# Mutating a helical minibinder against a Pseudoalteromonas glyoxalase

This site on a Pseudoalteromonas glyoxalase posed a problem of mixed chemistry. Its strands presented hydrophobic side chains among charged and polar ones, and bordering loops offered backbone groups for hydrogen bonding. A 63-residue, three-helix minibinder had to cover the former while accommodating the rest.

Target sequence: MYLFKDYKKIDHLAIAVTDLDAAIKYHQDVLGFELDSIRETKGKLTSMRSAVMASEEFSVVLLVSNSEGSQIERYIEQYGTGVQHVAFQVEGIENVYEELQKKGMEFSTEILCSAGLKQVFSKRDANTGMMYEFIERDGNFSFEDSNINRLFEQLESGESY

Starting binder: NKLSPNEFAIYAGIYALMLLEAEDDEVQDDIIDALADMAEEFNEELAEAVRKIMEQLKEEKKQ

Backbone model:
């Protein structure tokens, strides 16, 4: 199956870093991205700082661990700093998911539908360290009952496959 | 500034990945709370939906 027409663009990259402030400054001052947001998780067992760096067509998400043993710290310990996942924006994510499964791609999730978007995540590839995300955006934040029901239907579909 | 829907979509993916890779129930619950707190910036109904979806993902990974 030829999937090239279903891939629209890279939606975002997630980059694990050790110095978030320096990485933000580099992406702004050198690479020309715009800082959209900085978030900090205040969880008692997890702590992470993140920054969304935007361009017109895609985002770079910078992630730093604030807690010992976090998932970001474990990634860096195993692979070093770098891109820990990439998200491809697709059209027709159900078809993309089905065709990739036919070609042998293993997924960690079924298609997740939340807040007007659909996402699915591959298992992490041992050779590259990469996890692939496929995302389909409809451009709207929708909290209607039909969106909630669709999410449940997709979870049930995964069980039947 | 207020979190945009597009930024929330990005963070939803990040927190889902963190949940899938976490093994400790308390860490998993902390991840769910963090995303739900972001969702509350929009409304409480979304926050409740996020908790439900993420808790279902948590339970499914145990199978």

All structures were predicted, and every binding outcome was computed from them rather than measured. Each candidate carried mutations in the binder and was compared with the reference, the best design up to that point.

## Helices 1 and 3 along the target's strands

The Ile10Asn/Glu21Ile variant was predicted to leave the binder less able to bind the target. Ile10 had rested against target His12 and Val61, and Glu21 had formed a salt bridge with target Arg124. The candidate could not be placed reliably, plausibly because both side chains were now mismatched to their partners.

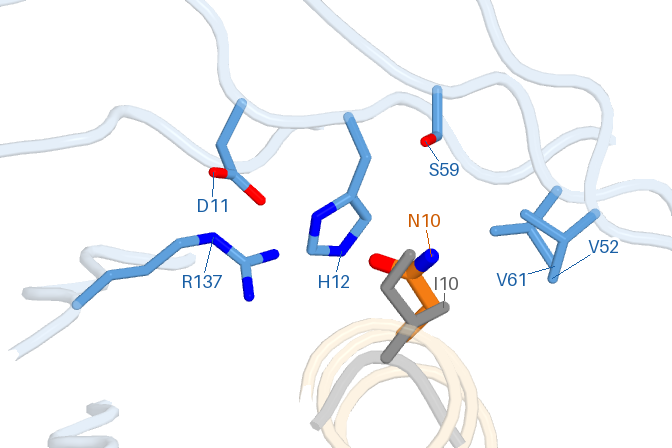
Ile10Asn near target His12 and Val61, with the old side chain gray, the new one orange and target residues blue. Here and below, any dashes link polar atoms that lie close in one sampled model; only those that persist from model to model count as bonds in the text.

Against the target, the Leu17Ile/Glu60Arg variant performed on par with the reference in the model. Isoleucine kept leucine's hydrophobic contacts with target His85, Phe121 and Met131. Arg60 gained a salt bridge to target Glu110, without evident net benefit.

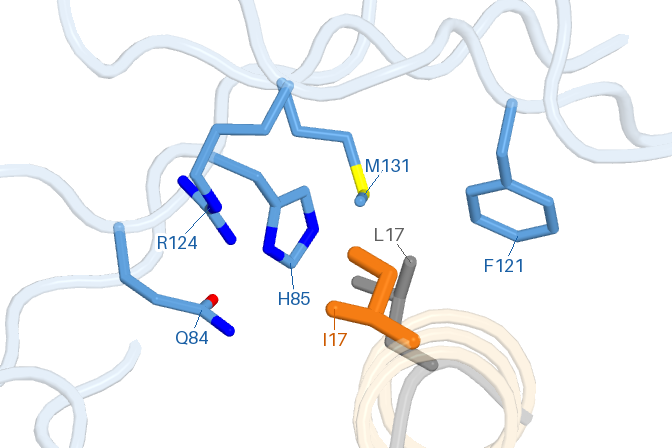
Leu17Ile beside target His85, Phe121 and Met131.

Carrying Leu46Met and Glu60Asn, the binder formed a predicted interaction that matched that of the reference. Methionine replaced leucine against target Phe143, a conservative exchange, and neither residue at position 60 made lasting contact.

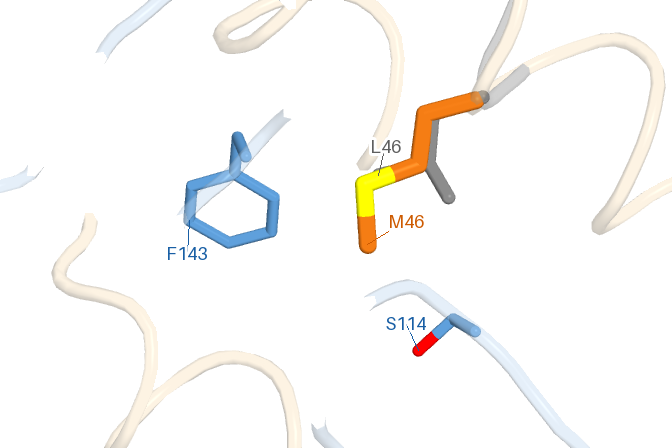
Leu46Met near target Ser114 and Phe143, with the old binder laid onto the new pose.

With Glu7Ala and Ile53Val, the binder was expected to bind just as tightly. Alanine touched target Val52, giving up a hydrogen bond to target Ser37 but removing a negative charge near target Asp36, effects that may have cancelled. The pose shifted, and position 53 moved from target Leu151 to Leu155.

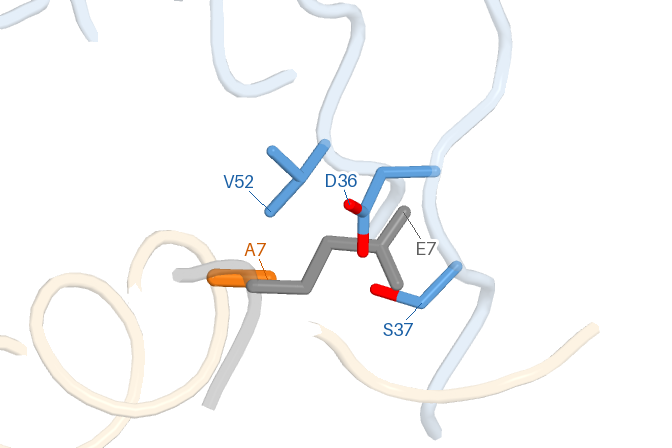
Glu7Ala near target Asp36, Ser37 and Val52.

The Ala9Gly/Ala49Asp variant was predicted to leave the binder better able to bind, and became the reference. Glycine lost alanine's contact with target Leu117 but kept the backbone hydrogen bond to target Gln119, while Asp49 had no consistent partner. The backbone of binder Pro5 and Asn6 now bonded to target Arg137. Removing a methyl group may have let helix 1 settle closer, although the mutations were not separated.

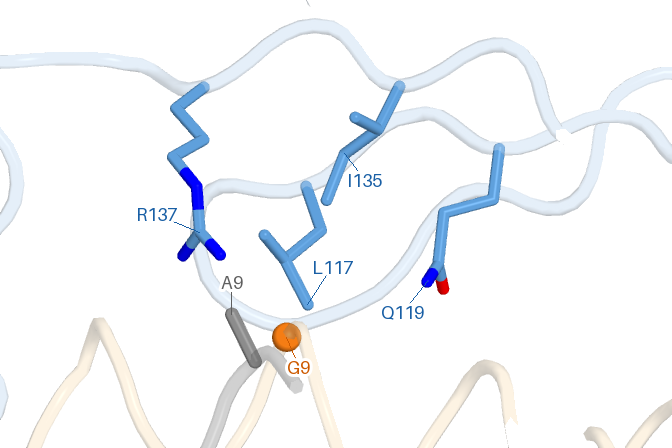
Ala9Gly beside target Leu117, Gln119 and Arg137.

The Gly9Phe/Ala12Arg/Ala16Val variant performed worse than this reference in the model. Phe9 pressed against target Gly116, Leu117, Arg137 and Phe143, Arg12 hydrogen-bonded to target Gln119, and Val16 stayed on target Phe121. However, binder positions 5, 6 and 9 lost their backbone hydrogen bonds, suggesting that the bulky ring displaced the helix.

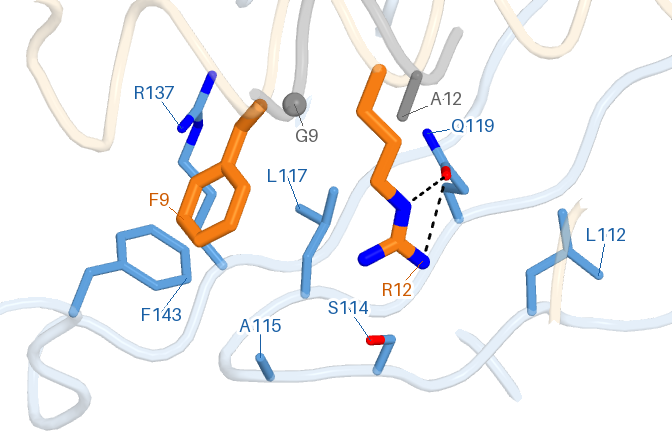
Gly9Phe and Ala12Arg near target Leu117, Gln119, Arg137 and Phe143.

## Helices 1 and 2 and the target's strand and loop residues

Carrying Glu21Asp and Ala34Asp, the binder formed a predicted interaction as strong as that of the reference. The shorter Asp21 exchanged target Arg124 for Arg74 as its salt-bridge partner. Asp34 bonded to the backbone of target Lys42, whereas alanine had only grazed target Thr41. Lost hydrogen bonds from binder Tyr11 to target Ser50 and from binder Tyr15 to target Thr41 may have offset this gain.

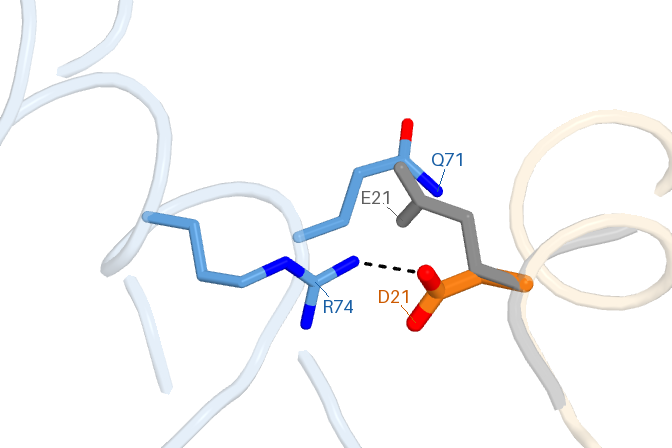
Glu21Asp near target Gln71 and Arg74, with the old binder laid onto the new pose.

With Glu7Asp, Ala16Val and Val27Glu, the binder appeared in the model to bind just as tightly. Asp7 kept the hydrogen bond to target Ser37 but lost the salt bridge that Glu7 made with target Arg39 in the reference. Val16 reached target Leu112 as well as Phe121, and Glu27 remained against target Leu45.

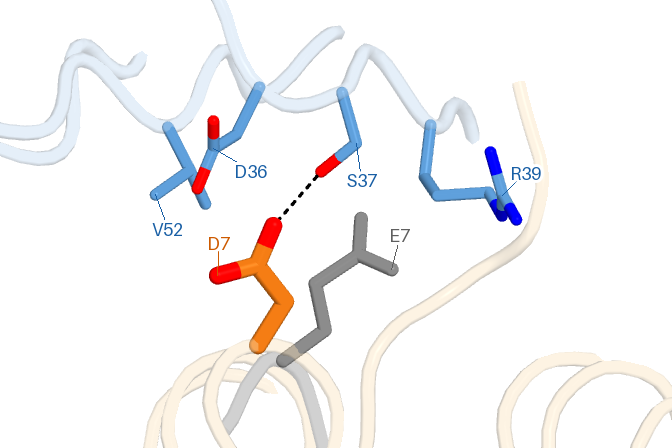
Glu7Asp near target Asp36, Ser37, Arg39 and Val52.

The Tyr15Lys/Ala34Ser variant was predicted to leave the binder less able to bind. Lysine preserved the hydrogen bond to target Thr41 but not tyrosine's packing on target Met48, which binder Met18 also lost. Ser34, like alanine, made little contact, so poorer hydrophobic coverage was a plausible cause.

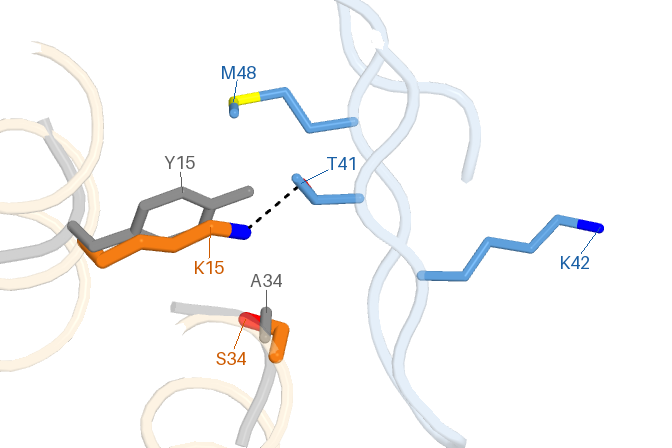
Tyr15Lys and Ala34Ser near target Thr41, Lys42 and Met48.

The Asn1Gln/Glu7Gln/Asp30Leu variant performed far worse than the reference in the model, which gave no dependable binding arrangement. Asn1 and Glu7 had engaged target Arg39, and Asp30 had hydrogen-bonded to the backbone of target Lys44, Leu45 and Thr46. A leucine side chain cannot accept hydrogen bonds, making the loss of this loop anchor a likely contributor.

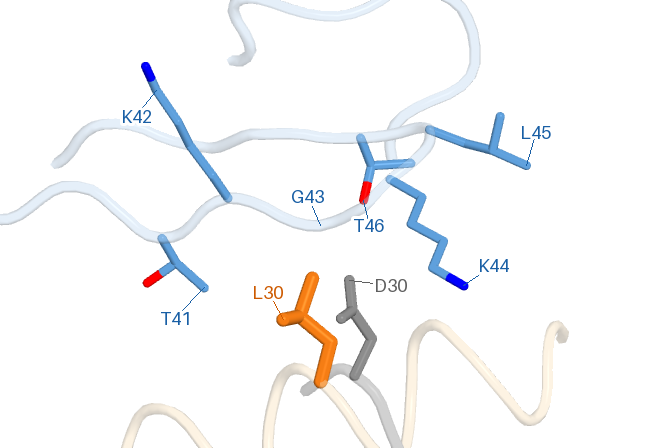
Asp30Leu beside the target segment from Thr41 to Thr46.

Carrying Glu7Lys and Gly13Met, the binder formed a predicted interaction far weaker than that of the reference, and its position became uncertain. Lysine reversed the charge that had paired with target Arg39. Gly13 had lightly touched target Gln119, Phe121 and Glu133, where methionine may not have fitted.

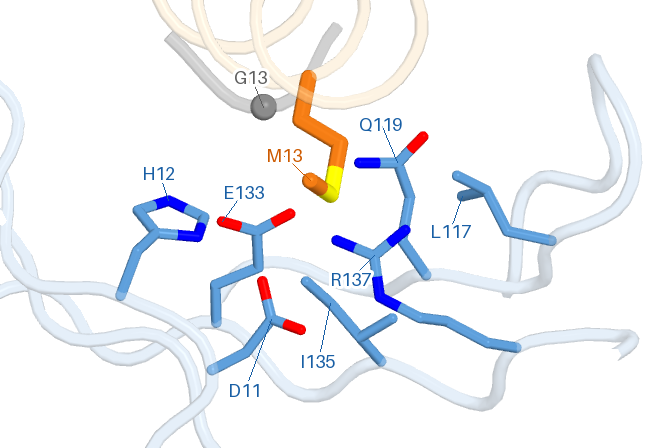
Gly13Met near target Gln119 and Glu133.

With Glu7Phe and Gly9Met, the binder was expected to bind far less tightly, and no trustworthy complex emerged. Phenylalanine could not replace glutamate's polar bonds to target Ser37 and Arg39. Because Glu7Ala had been tolerated in the starting design, crowding seemed the likelier cause, either at position 7 or where Gly9 had approached target Gln119.

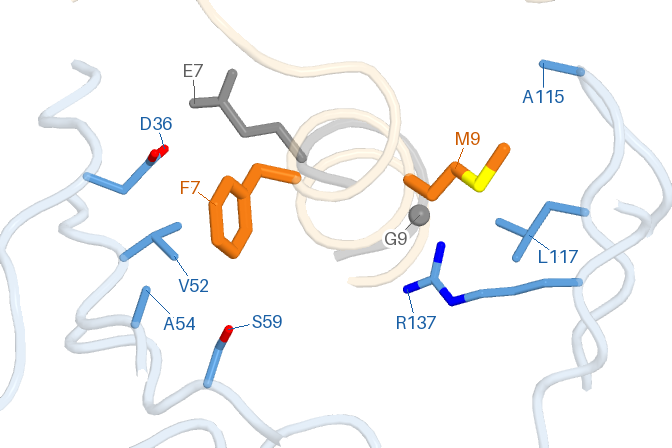
Gly9Met and Glu7Phe near target Asp36, Val52, Leu117 and Arg137.

## Around target Ser114 and Thr46

The Ala12Arg/Ala16Val/Ala34Asp variant was predicted to leave the binder better able to bind, and became the reference. Where Ala12 had barely reached the target, arginine hydrogen-bonded to the backbone of target Leu112, Ser114 and Leu117 and to the Ser114 and Gln119 side chains. Val16 added packing on target Leu112, Asp34 bonded to target Gly43 and Thr46, and binder Asp49 found target Ser114.

Val16 and Asp34 had each appeared in neutral candidates, pointing to Arg12 without isolating it. Its smaller network alongside Phe9 suggested that it depended on how the helix was seated.

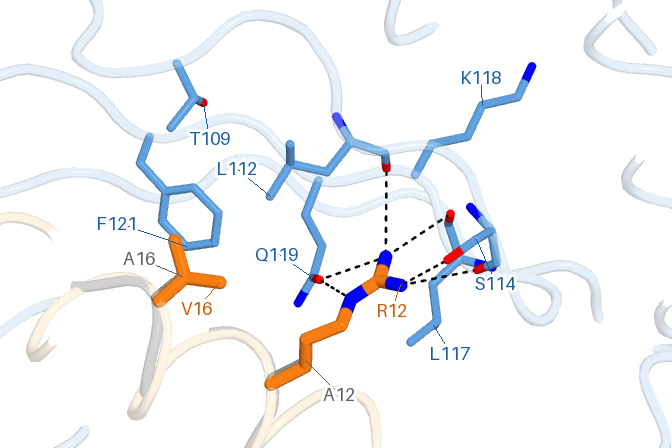
Ala12Arg and Ala16Val near target Leu112, Ser114, Leu117, Gln119 and Phe121.

The Leu3Ile/Asp49Gly variant performed worse than the reference in the model. Ile3 packed on target Arg39, which leucine had only brushed, but Gly49 lost the hydrogen bond to target Ser114. That loss, or glycine's tendency to destabilize a helix, could explain the decline.

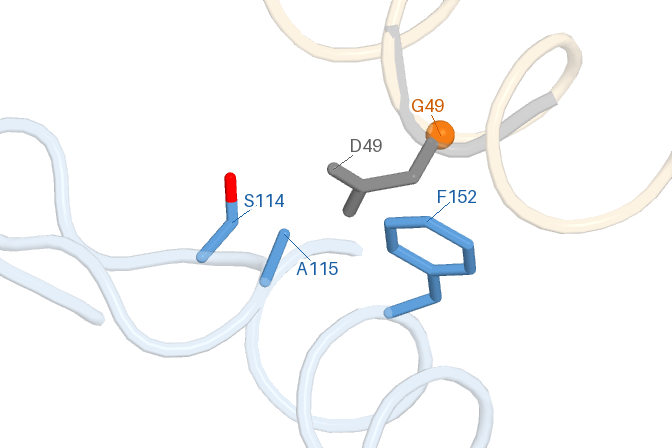
Asp49Gly near target Ser114 and Ala115.

Carrying Ser4Val and Ile31Tyr, the binder formed a predicted interaction that matched that of the reference. Position 4 remained peripheral. Tyr31 kept isoleucine's contact with target Thr46 and hydrogen-bonded to the backbone of target Gln71, but losses elsewhere, including binder Pro5's bond to target Arg137, may have balanced this.

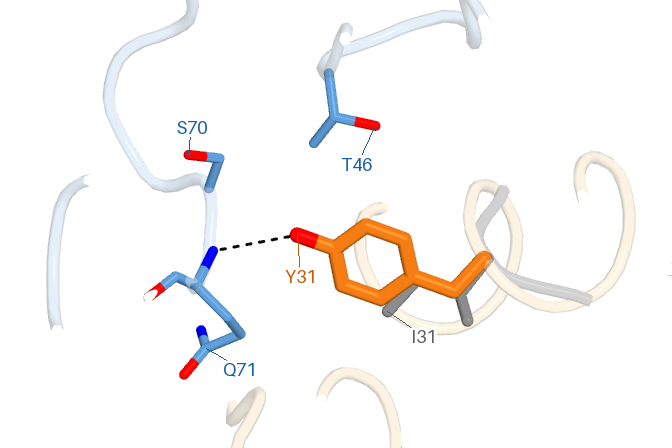
Ile31Tyr near target Thr46 and Gln71.

With Arg12His and Leu46Phe, the binder was expected to bind far less tightly. The shorter histidine retained a hydrogen bond to target Gln119 but none of arginine's backbone partners. This supported a role for arginine's long reach and multiple donors, although position 46 also moved, from target Phe143 to Ala115.

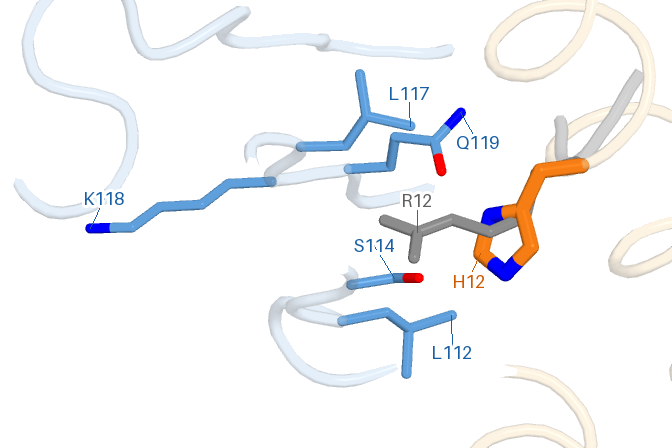
Arg12His near target Leu112, Ser114, Leu117 and Gln119.

## Helix 1 near target Phe121 and Met131

The Asn6Glu/Leu17Ile variant was predicted to leave the binder better able to bind, and became the reference. Glu6 kept the backbone hydrogen bond to target Arg137 but lost asparagine's side-chain bond. Position 17 traded target Gln84 for Phe121 while retaining His85 and Met131. The contacts did not clearly explain the gain, since Leu17Ile had appeared in a neutral candidate and Glu6 formed no salt bridge.

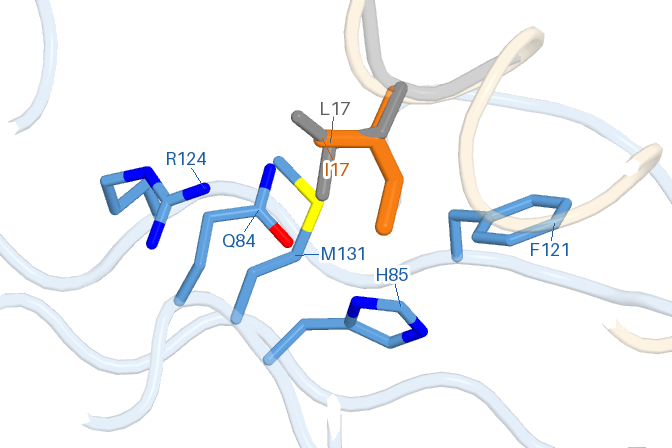
Leu17Ile beside target Gln84, His85, Phe121 and Met131.

The Ile14Val/Ile17Met/Ile53Tyr variant performed far worse than the reference in the model. The smaller Val14 kept target Leu63 but lost Val61. Met17 left target His85 and Phe121 for Gln84, and Tyr53 moved from target Leu112 to Ser114. All three surrendered hydrophobic packing, so none could be singled out.

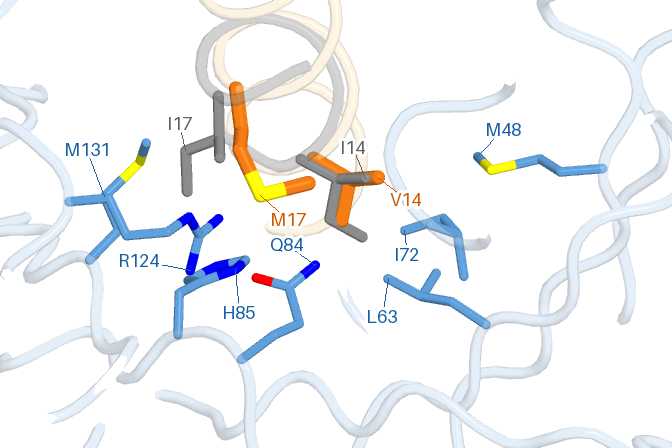
Ile17Met and Ile14Val near target Leu63, Gln84, His85 and Met131.

## What the site favored

The best design carried Asn6Glu, Ala9Gly, Ala12Arg, Ala16Val, Leu17Ile, Ala34Asp and Ala49Asp. It had a confidently modelled interface and was predicted to bind far better than the starting binder.

Final binder: NKLSPEEFGIYRGIYVIMLLEAEDDEVQDDIIDDLADMAEEFNEELAEDVRKIMEQLKEEKKQ

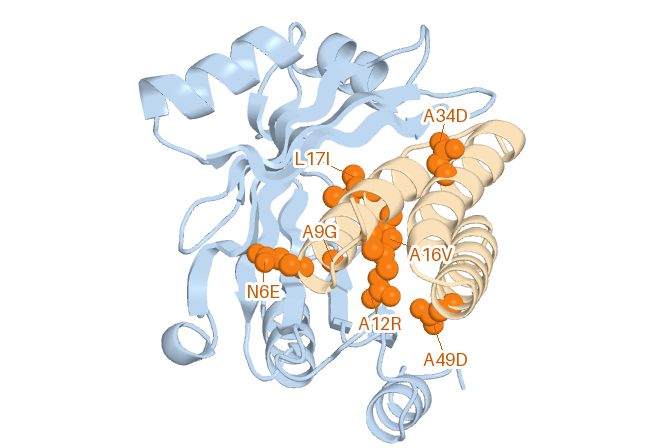
The final complex, with the target pale blue, the binder pale orange and side chains that differ from the start as orange spheres.

The predictions favored a closely seated helix 1, with glycine at binder positions 9 and 13. They favored branched hydrophobic side chains on that helix: Ile10 and Ile14 against target Val61, and Val16 and Ile17 against target Phe121, with Tyr15 covering target Met48. The preferred polar anchors were binder Arg12 for the target backbone around Ser114, binder Asp49 for the Ser114 side chain, and binder Asp30 for the target loop from Lys44 to Thr46. Either acidic residue at position 21 found a target arginine.

Binder positions 4, 27, 31 and 60 tolerated the changes tried, and position 7 accepted alanine or aspartate. Although the mutations were tested only in combination, the predictions argued against bulk at positions 9 and 13, loss of hydrophobic packing at 10, 14, 15 or 17, and replacement of the polar anchors at 12, 30 and 49.